Q: How can a small binder satisfy a surface that mixes acidic side chains, hydrophobic patches and exposed backbone? The target is a Staphylococcus pathogenicity island protein.

Its sequence: MNKHKLKKEILNYIKNHKETSFVEIERIFEENGFDYKGDGAYTSGNHENVVFWLGWNEEAFDIVAELKHDGLIEMNICPPMYYLIDGKSLNLPIVKSKNIKTDHWLPVAFTAV

The starting 67-residue minibinder: MTEEEREEYKKEARKKWEKSNSPEELELMKEAAKGFKRKPASQLQSLGGKLDKLFIQEYDPKAVLNQ

Backbone model:
Amino acid sequence: MNKHKLKKEILNYIKNHKETSFVEIERIFEENGFDYKGDGAYTSGNHENVVFWLGWNEEAFDIVAELKHDGLIEMNICPPMYYLIDGKSLNLPIVKSKNIKTDHWLPVAFTAV
Amino acid sequence: MTEEEREEYKKEARKKWEKSNSPEELELMKEAAKGFKRKPASQLQSLGGKLDKLFIQEYDPKAVLNQ
């Protein structure tokens, strides 16, 4: 699968939906036969122990990272329900305070710029 | 679920979620989401050096909608 084609399809999806979760992007990967699974984690650079998503390989995260770097999408916090309606979430407590000592999940979704 | 039903569900979910969190909690979450980095899951403190299915939860979304 051509990485540039996936990036365009993901961007078009985000443009046509108000807020897109990581699970929605996984469905796009699956529909295109793209192997996204791996050992990577996408975490906060500002706070310790905050995890946005995990279980992707480098190429999969590169696609999202490139869209963000190019200024085409933004990442924003979102309700956990955005993930529950698609049947997949992280089994970690939700971020609620500073100085957490264990990994916590902060749900996020993408919007088009 | 239709795309219209999904969007209505998300709209209601955000409304309820914003009411269930204080402004201070929402601001902390927004600050945390401003910066990112990637690392191997083995470096997460809770994993003890390995990815575990305990961190990824899958379920039937129809069960959620029937609640």

A: Burying polar groups costs them their water, so shape and chemistry both matter. All structures and binding effects here are computed, not measured, and may be mistaken.

Q: The first trial makes R14G and L44R. In helix 1, R14 contacts target E19, I77, P79 and Y82; loop residue L44 touches target A41, V51 and D103. What happens?

A: The modelled interface deteriorates, so the starting design stays. R44 pairs with target D103, but glycine surrenders a salt bridge and hydrogen bonds, probably the greater cost.

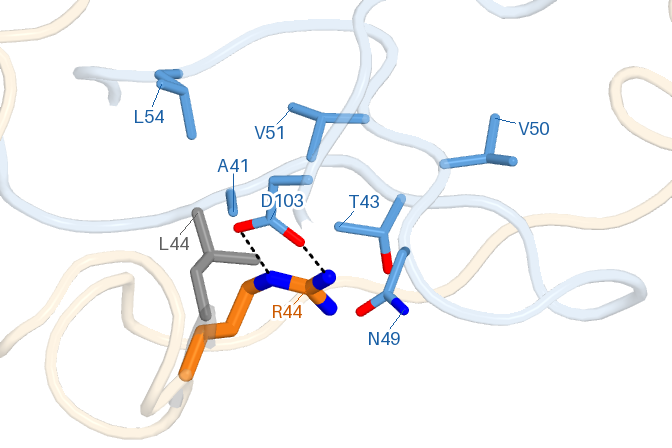
L44R is shown, old side chain gray and new orange, with target A41, T43, V51 and D103 in blue. The close-ups each come from a single predicted structure, whose polar contacts are dashed; the text counts only contacts that most of the models share.

Q: What about K10L with R14L, both in helix 1? K10 pairs with target E24, hydrogen-bonds to E19's backbone and touches Y82 and I85.

A: This is expected to hurt, and is dropped. The leucines retain hydrophobic contacts but cannot pair with the target's acids, a plausible cause.

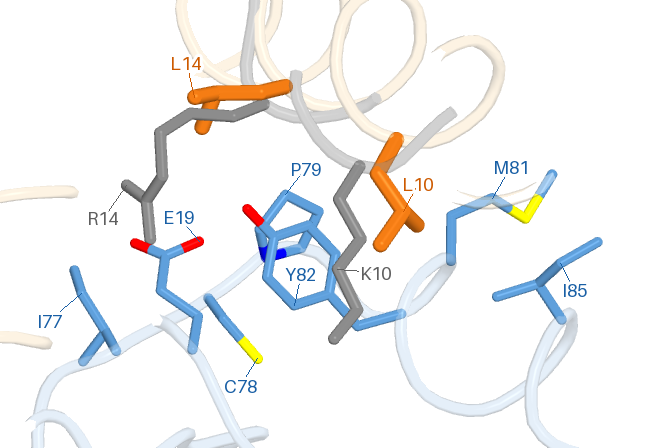
K10L and R14L appear beside target E19, P79, Y82 and I85.

Q: And L28F with F36A? L28, in helix 2, touches target S97 and K98; F36, in strand 1, touches target Y42 and K68.

A: The pair is predicted to strengthen binding and carries forward. F28 additionally reaches target H47 and V95, while A36 sits against target Y42 and F52. Broader coverage by the new ring or an easier fit for the strand could be responsible.

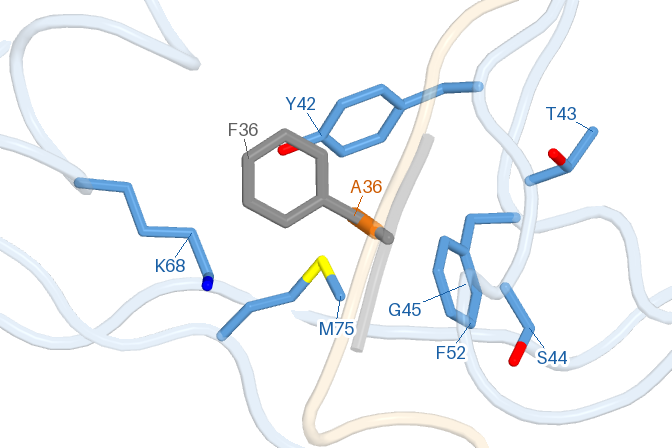
F36A is shown with target Y42, F52 and K68.

Q: Next come W17F, Q43E, Q57I and Y59H. Helix 1's W17 covers target I77 through P80, and strand 2's Q57 pairs with target S89's backbone. In loops, Q43 lacks a steady partner and Y59 contacts target Y83, L84, G87 and K88.

A: The modelled interface holds level, so none is kept. F17 preserves the packing. I57 adds target L90 and N91, perhaps offsetting the tyrosine's lost hydrogen bonds.

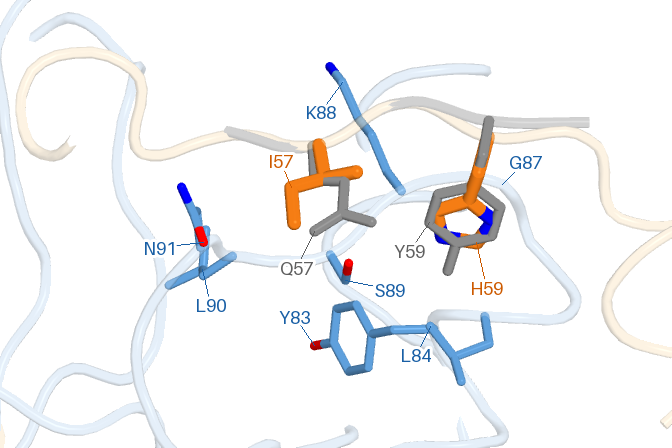
Y59H and Q57I appear with target L84, G87, S89 and N91.

Q: What of E25K, F28A and A32L in helix 2, plus K39R in strand 1? E25 pairs with target K96, F28 covers its new patch, A32 touches target H47 and V50, and K39 touches target T43.

A: Predicted binding hardly changes, and all are discarded. A28 retains only target K98, but L32 also reaches it and R39 hydrogen-bonds to target E48's backbone, possibly compensating.

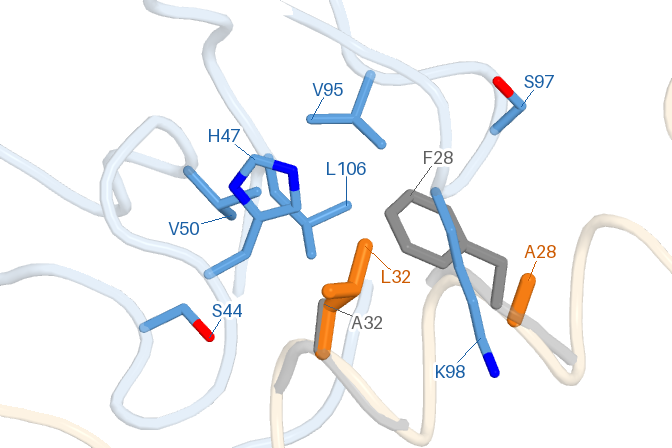
A32L and F28A are shown near target H47, V50 and K98.

Q: How about M29F and F55S? Helix 2's M29 lies against target I77, V95, K96 and L106; loop residue F55 contacts target N91 and L92.

A: They are expected to make little difference and are not kept. F29 meets the same partners and S55 preserves the backbone bond to target N91, which may explain the tolerance.

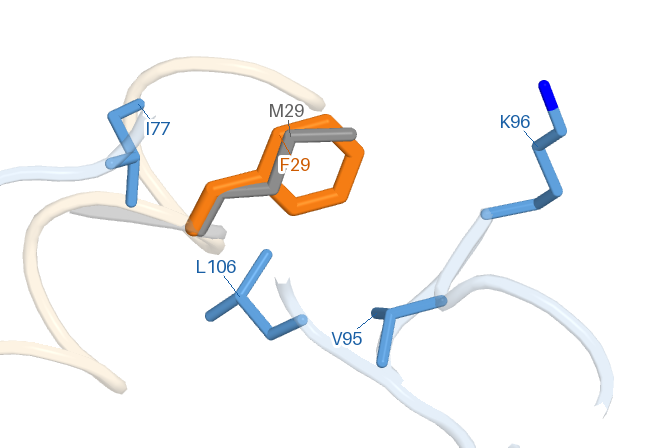
M29F appears among target I77, V95, K96 and L106.

Q: And W17I, F28E and E58W? The old rings cover the patches around target P79 and V95, while strand 2's E58 pairs with target K88.

A: These are predicted to weaken binding and are rejected. W58 gains target L84 and G87, but I17 keeps only target P79 and E28 only target K98. Lost aromatic packing is a likely cause.

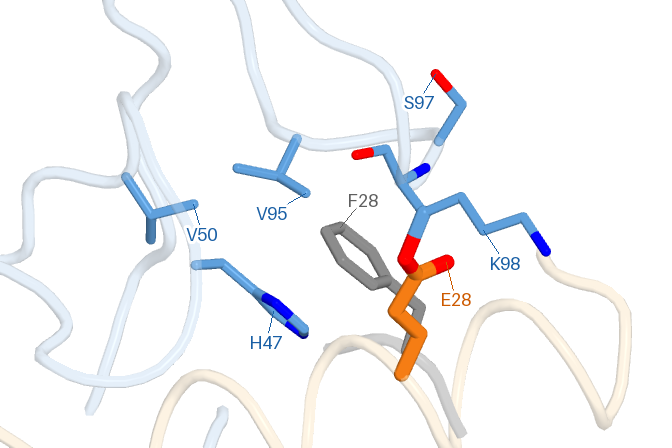
F28E is shown with target H47, V95, S97 and K98.

Q: Another trial combines K10R, G35D, I56Y and Q57I. K10 pairs with target E24, and loop residue G35 with target G45's backbone. In strand 2, I56 touches target L54 and K88, and Q57 bonds to target S89.

A: The modelled interface improves, making this the best design so far. R10 bridges target E24 and D86, as suits arginine's broad charged group. Y56 touches target W53, K88 and L90 and hydrogen-bonds to target L54's backbone. D35 and I57 add packing against target G45 and N91, respectively. Any of these could contribute.

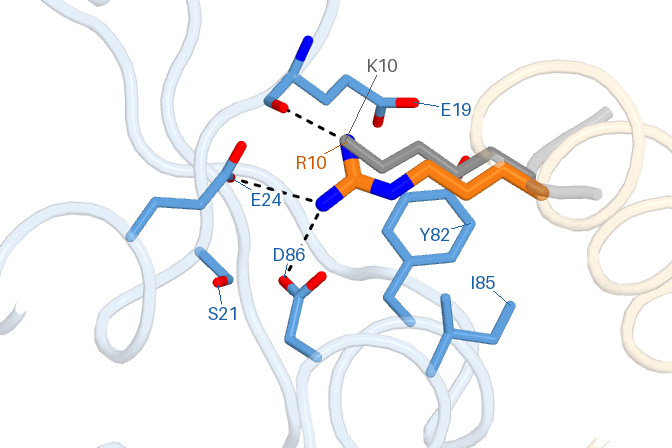
K10R appears beside target E19, E24, Y82 and D86.

Q: What about A32L and I57T? A32 touches target H47 and V50, and I57 touches target N91.

A: Predicted binding stays similar, so neither is adopted. L32 reaches target L106 and T57 hydrogen-bonds to target N91, but F28 loses target H47 and V95, suggesting that the binder's side chains compete for room.

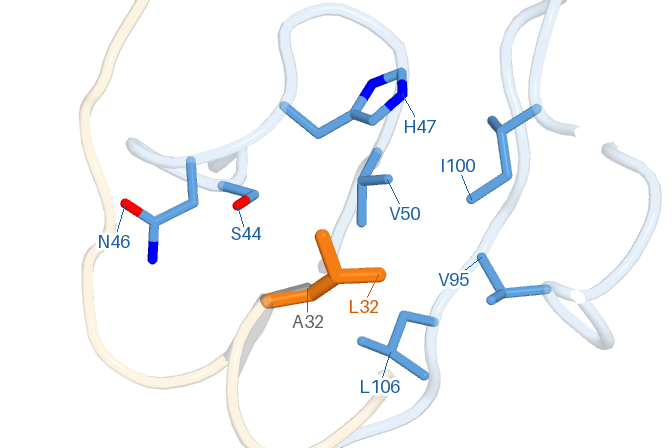
A32L is shown near target H47, V50 and L106.

Q: And R10I, F28S, D35T and S46Y? R10 bridges the acids, F28 covers its patch, and the loop backbones of D35 and S46 bond to target G45 and D103.

A: The set is expected to hurt and is dropped. T35 adds hydrogen bonds and Y46 shifts to target L92, but losing R10's salt bridges and most of F28's packing probably dominates.

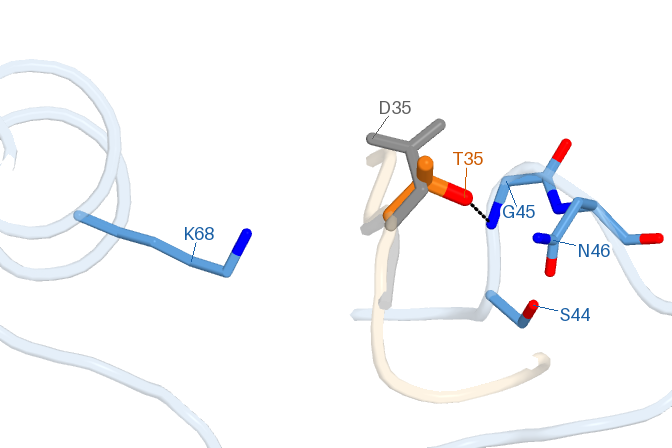
D35T appears with target G45 and N46.

Q: What follows from A36F, Y56D and I57P? A36 touches target Y42 and F52, Y56 rests against target W53, K88 and L90, and I57 bonds to target S89.

A: The modelled interface deteriorates, and none is kept. F36 reaches more of the target, including F61 and M75. However, D56 loses the ring's packing while taking over the bond to target S89. Proline, lacking a backbone NH, plausibly disrupts the strand pairing.

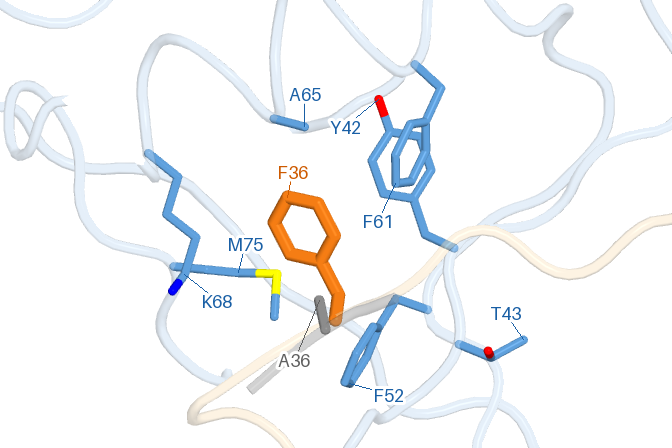
A36F is shown among target Y42, F52, F61 and M75.

Q: Suppose A36F comes with R10K, W17F and E58K? A36, R10 and W17 hold their patches around target F52, E24 and P79; binder E58 now only grazes target G87 and K88.

A: This is predicted to weaken binding greatly and is rejected. F36 adds target A65 and K68, but K10 misses target D86, F17 misses target P80, and binder L54 and F55 lose backbone bonds to target N91. These losses may compound.

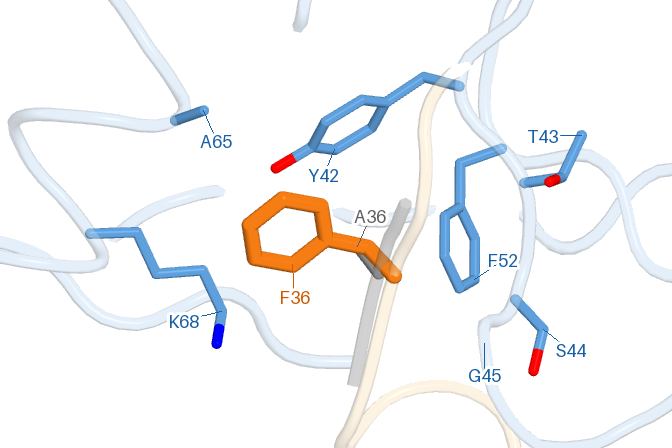
A36F appears with target Y42, F52, A65 and K68.

Q: How about R14K, A33Y and A41N? R14 contacts target E19, P79 and Y82, helix 2's A33 touches target F52, and binder loop residue A41 bonds to target D39's backbone.

A: The modelled interface deteriorates sharply, so all are dropped. Y33 and N41 gain contacts, while K14 keeps its salt bridge but loses target Y82, and R10 loses target D86. The bulky tyrosine might displace its helix, but the contacts do not explain so large a decline.

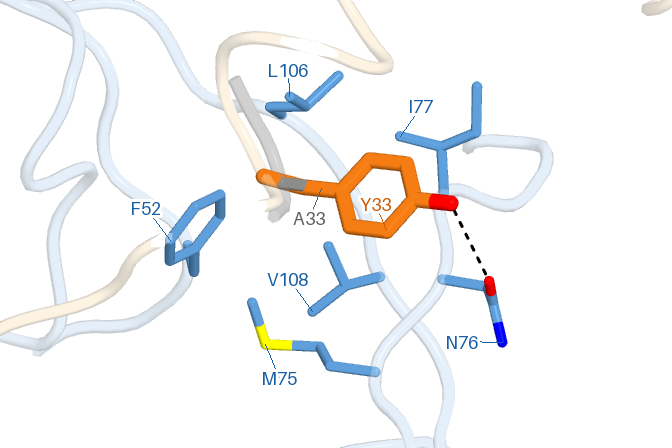
A33Y is shown beside target F52, M75, N76 and I77.

Q: And A13W, A41H and E58H? Helix 1's A13 touches target M81, A41 bonds to target D39, and E58 skims target K88.

A: Little change is expected, and none carries forward. W13 adds target I85, while H41 and H58 lean on existing partners. Extra bulk here seems to offer little.

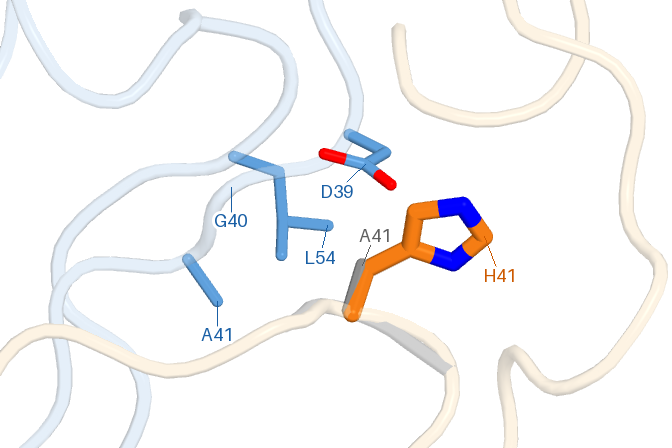
A41H appears near target D39 and G40.

Q: What about R14L, W17F, M29F and R38F? R14 pairs with target E19, and W17 and M29 both touch target I77. Strand 1's R38 pairs with target D62 and touches Y42, F61 and A65.

A: The modelled interface fares about the same, so the best design so far stands. F17 and F29 preserve their packing, and F38 meets target G40, E58 and F61. Both arginines' salt bridges vanish, so they appear dispensable in this combination.

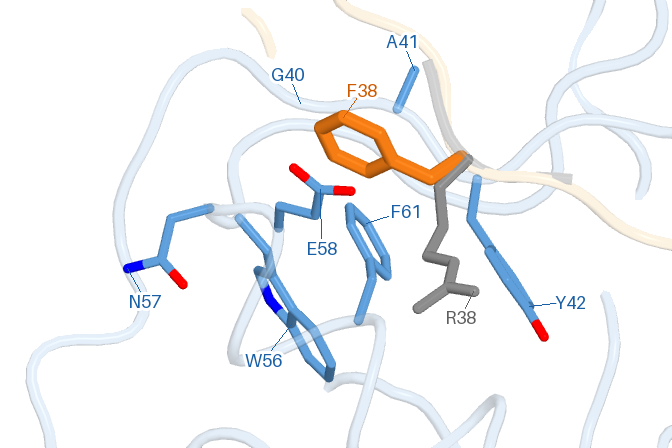
R38F is shown with target G40, Y42, E58 and F61.

Q: And three tyrosines, R10Y, W17Y and E58Y? They replace the bridge to target E24 and D86, the cover over target I77 through P80, and a glancing contact with target K88.

A: Predicted binding is essentially unchanged; none is retained. Y10 lies against target E19, Y82 and I85, perhaps replacing charge pairing with packing. Y17 keeps most of its patch, and Y58 touches target K88.

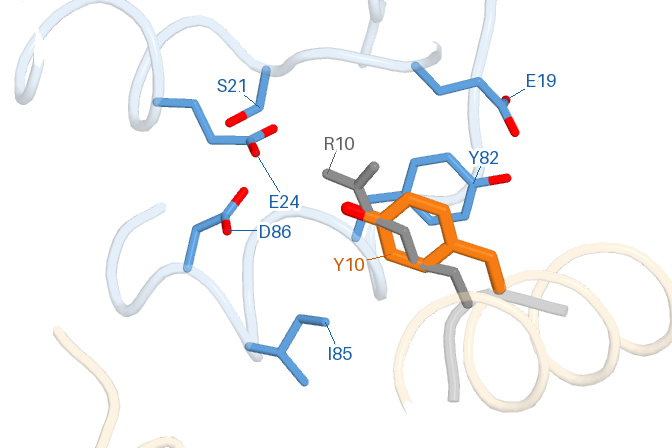
R10Y appears beside target E19, Y82 and I85.

Q: What of A41M and S46N, loop positions whose backbones bond to target D39 and D103?

A: They are expected neither to help nor to hurt, and are left out. M41 adds packing against target D39, G40 and L54, while binder N46 trades its bond for contact with target T102, possibly an even exchange.

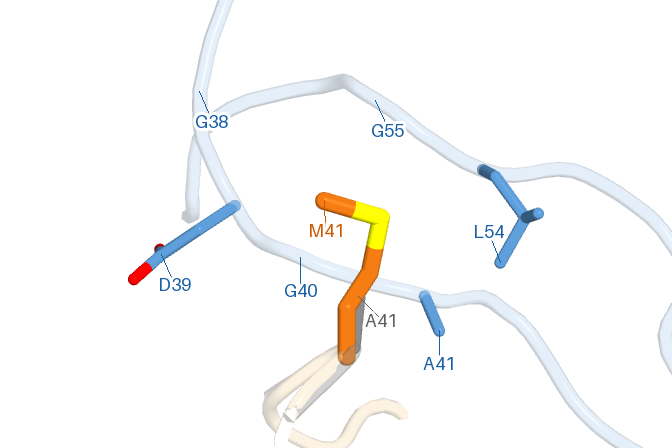
A41M is shown with target D39, G40 and L54.

Q: And M29F, K37V and F55Y? M29 sits by target I77 and L106, strand 1's K37 contacts target T43 and G45, and F55 contacts target L54, G55 and N91.

A: Together they are predicted to strengthen binding, and all carry forward. Each keeps the same partners, so contacts explain little. Valine's preference for strands may help, but no mutation is isolated.

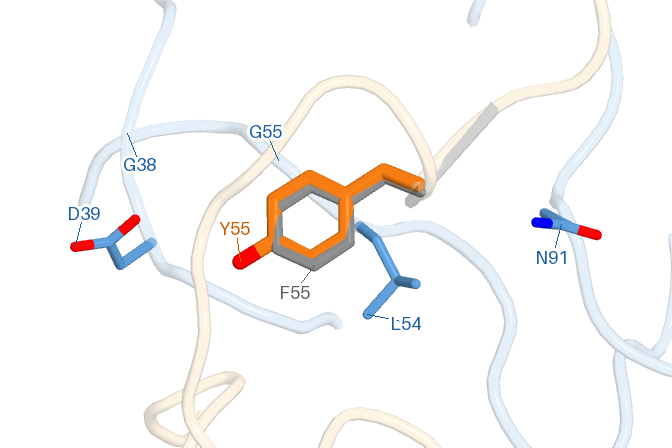
F55Y appears near target L54, G55 and N91.

Q: What about R6K, R14A, F28V and L54Y? Helix 1's R6 pairs with target E24 and D86, R14 with target E19, and F28 covers its patch. Binder L54's loop backbone bonds to target N91.

A: The combination is expected to hurt and is dropped. K6 and Y54 retain those polar contacts, but A14 only grazes target P79 and V28 keeps only target K98, the likelier sources of harm.

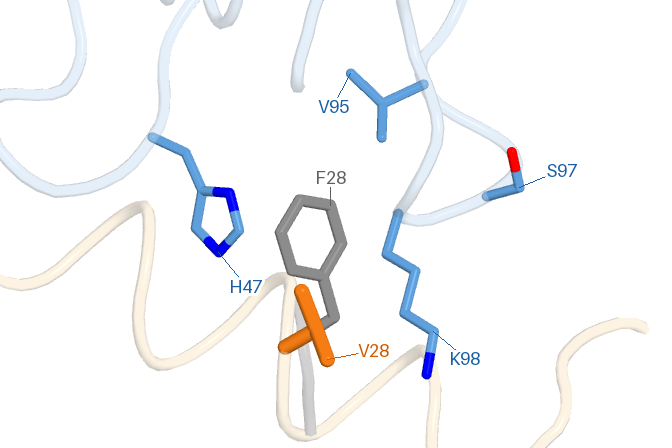
F28V is shown with target H47, V95, S97 and K98.

Q: Which design is best overall?

A: The one carrying K10R, L28F, M29F, G35D, F36A, K37V, F55Y, I56Y and Q57I. Its interface is confidently modelled, and it is predicted to bind far better than the start.

Its sequence: MTEEEREEYRKEARKKWEKSNSPEELEFFKEAAKDAVRKPASQLQSLGGKLDKLYYIEYDPKAVLNQ

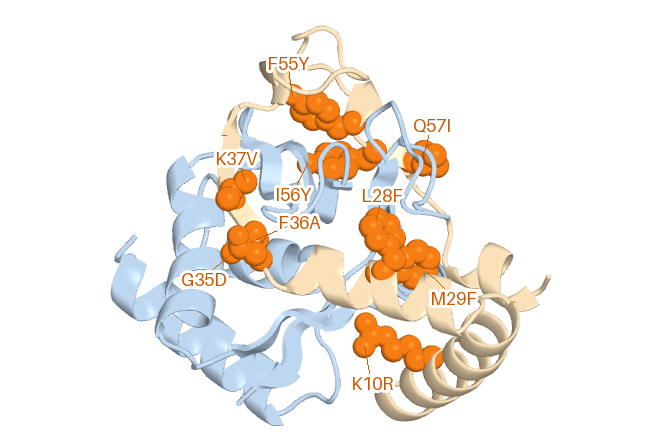
The final complex shows the target in pale blue and the binder in pale orange, with changed side chains as orange spheres.

Q: What does this target want from a binder?

A: The predictions favor backbone pairing along two stretches: binder 35 to 41 against target D39 to G45, and binder 55 to 59 against target G87 to N91. Their preferred side chains include alanine at 36, valine at 37, tyrosines at 55 and 56, and isoleucine at 57.

They also favor arginines at binder 6, 10 and 14, facing target E19, E24 and D86, although Y10 and L14 are each tolerated in one combination. Aromatic rings suit position 17, over the target's prolines, and 28 and 29, near target V95.

They disfavor proline in strand 2, aspartate at 56, aliphatic residues at 10, large rings at 33 or 36 and, usually, smaller side chains at 14 or 28. Because the mutations come in groups, these preferences are inferences, and extra contacts alone do not assure a better predicted interface.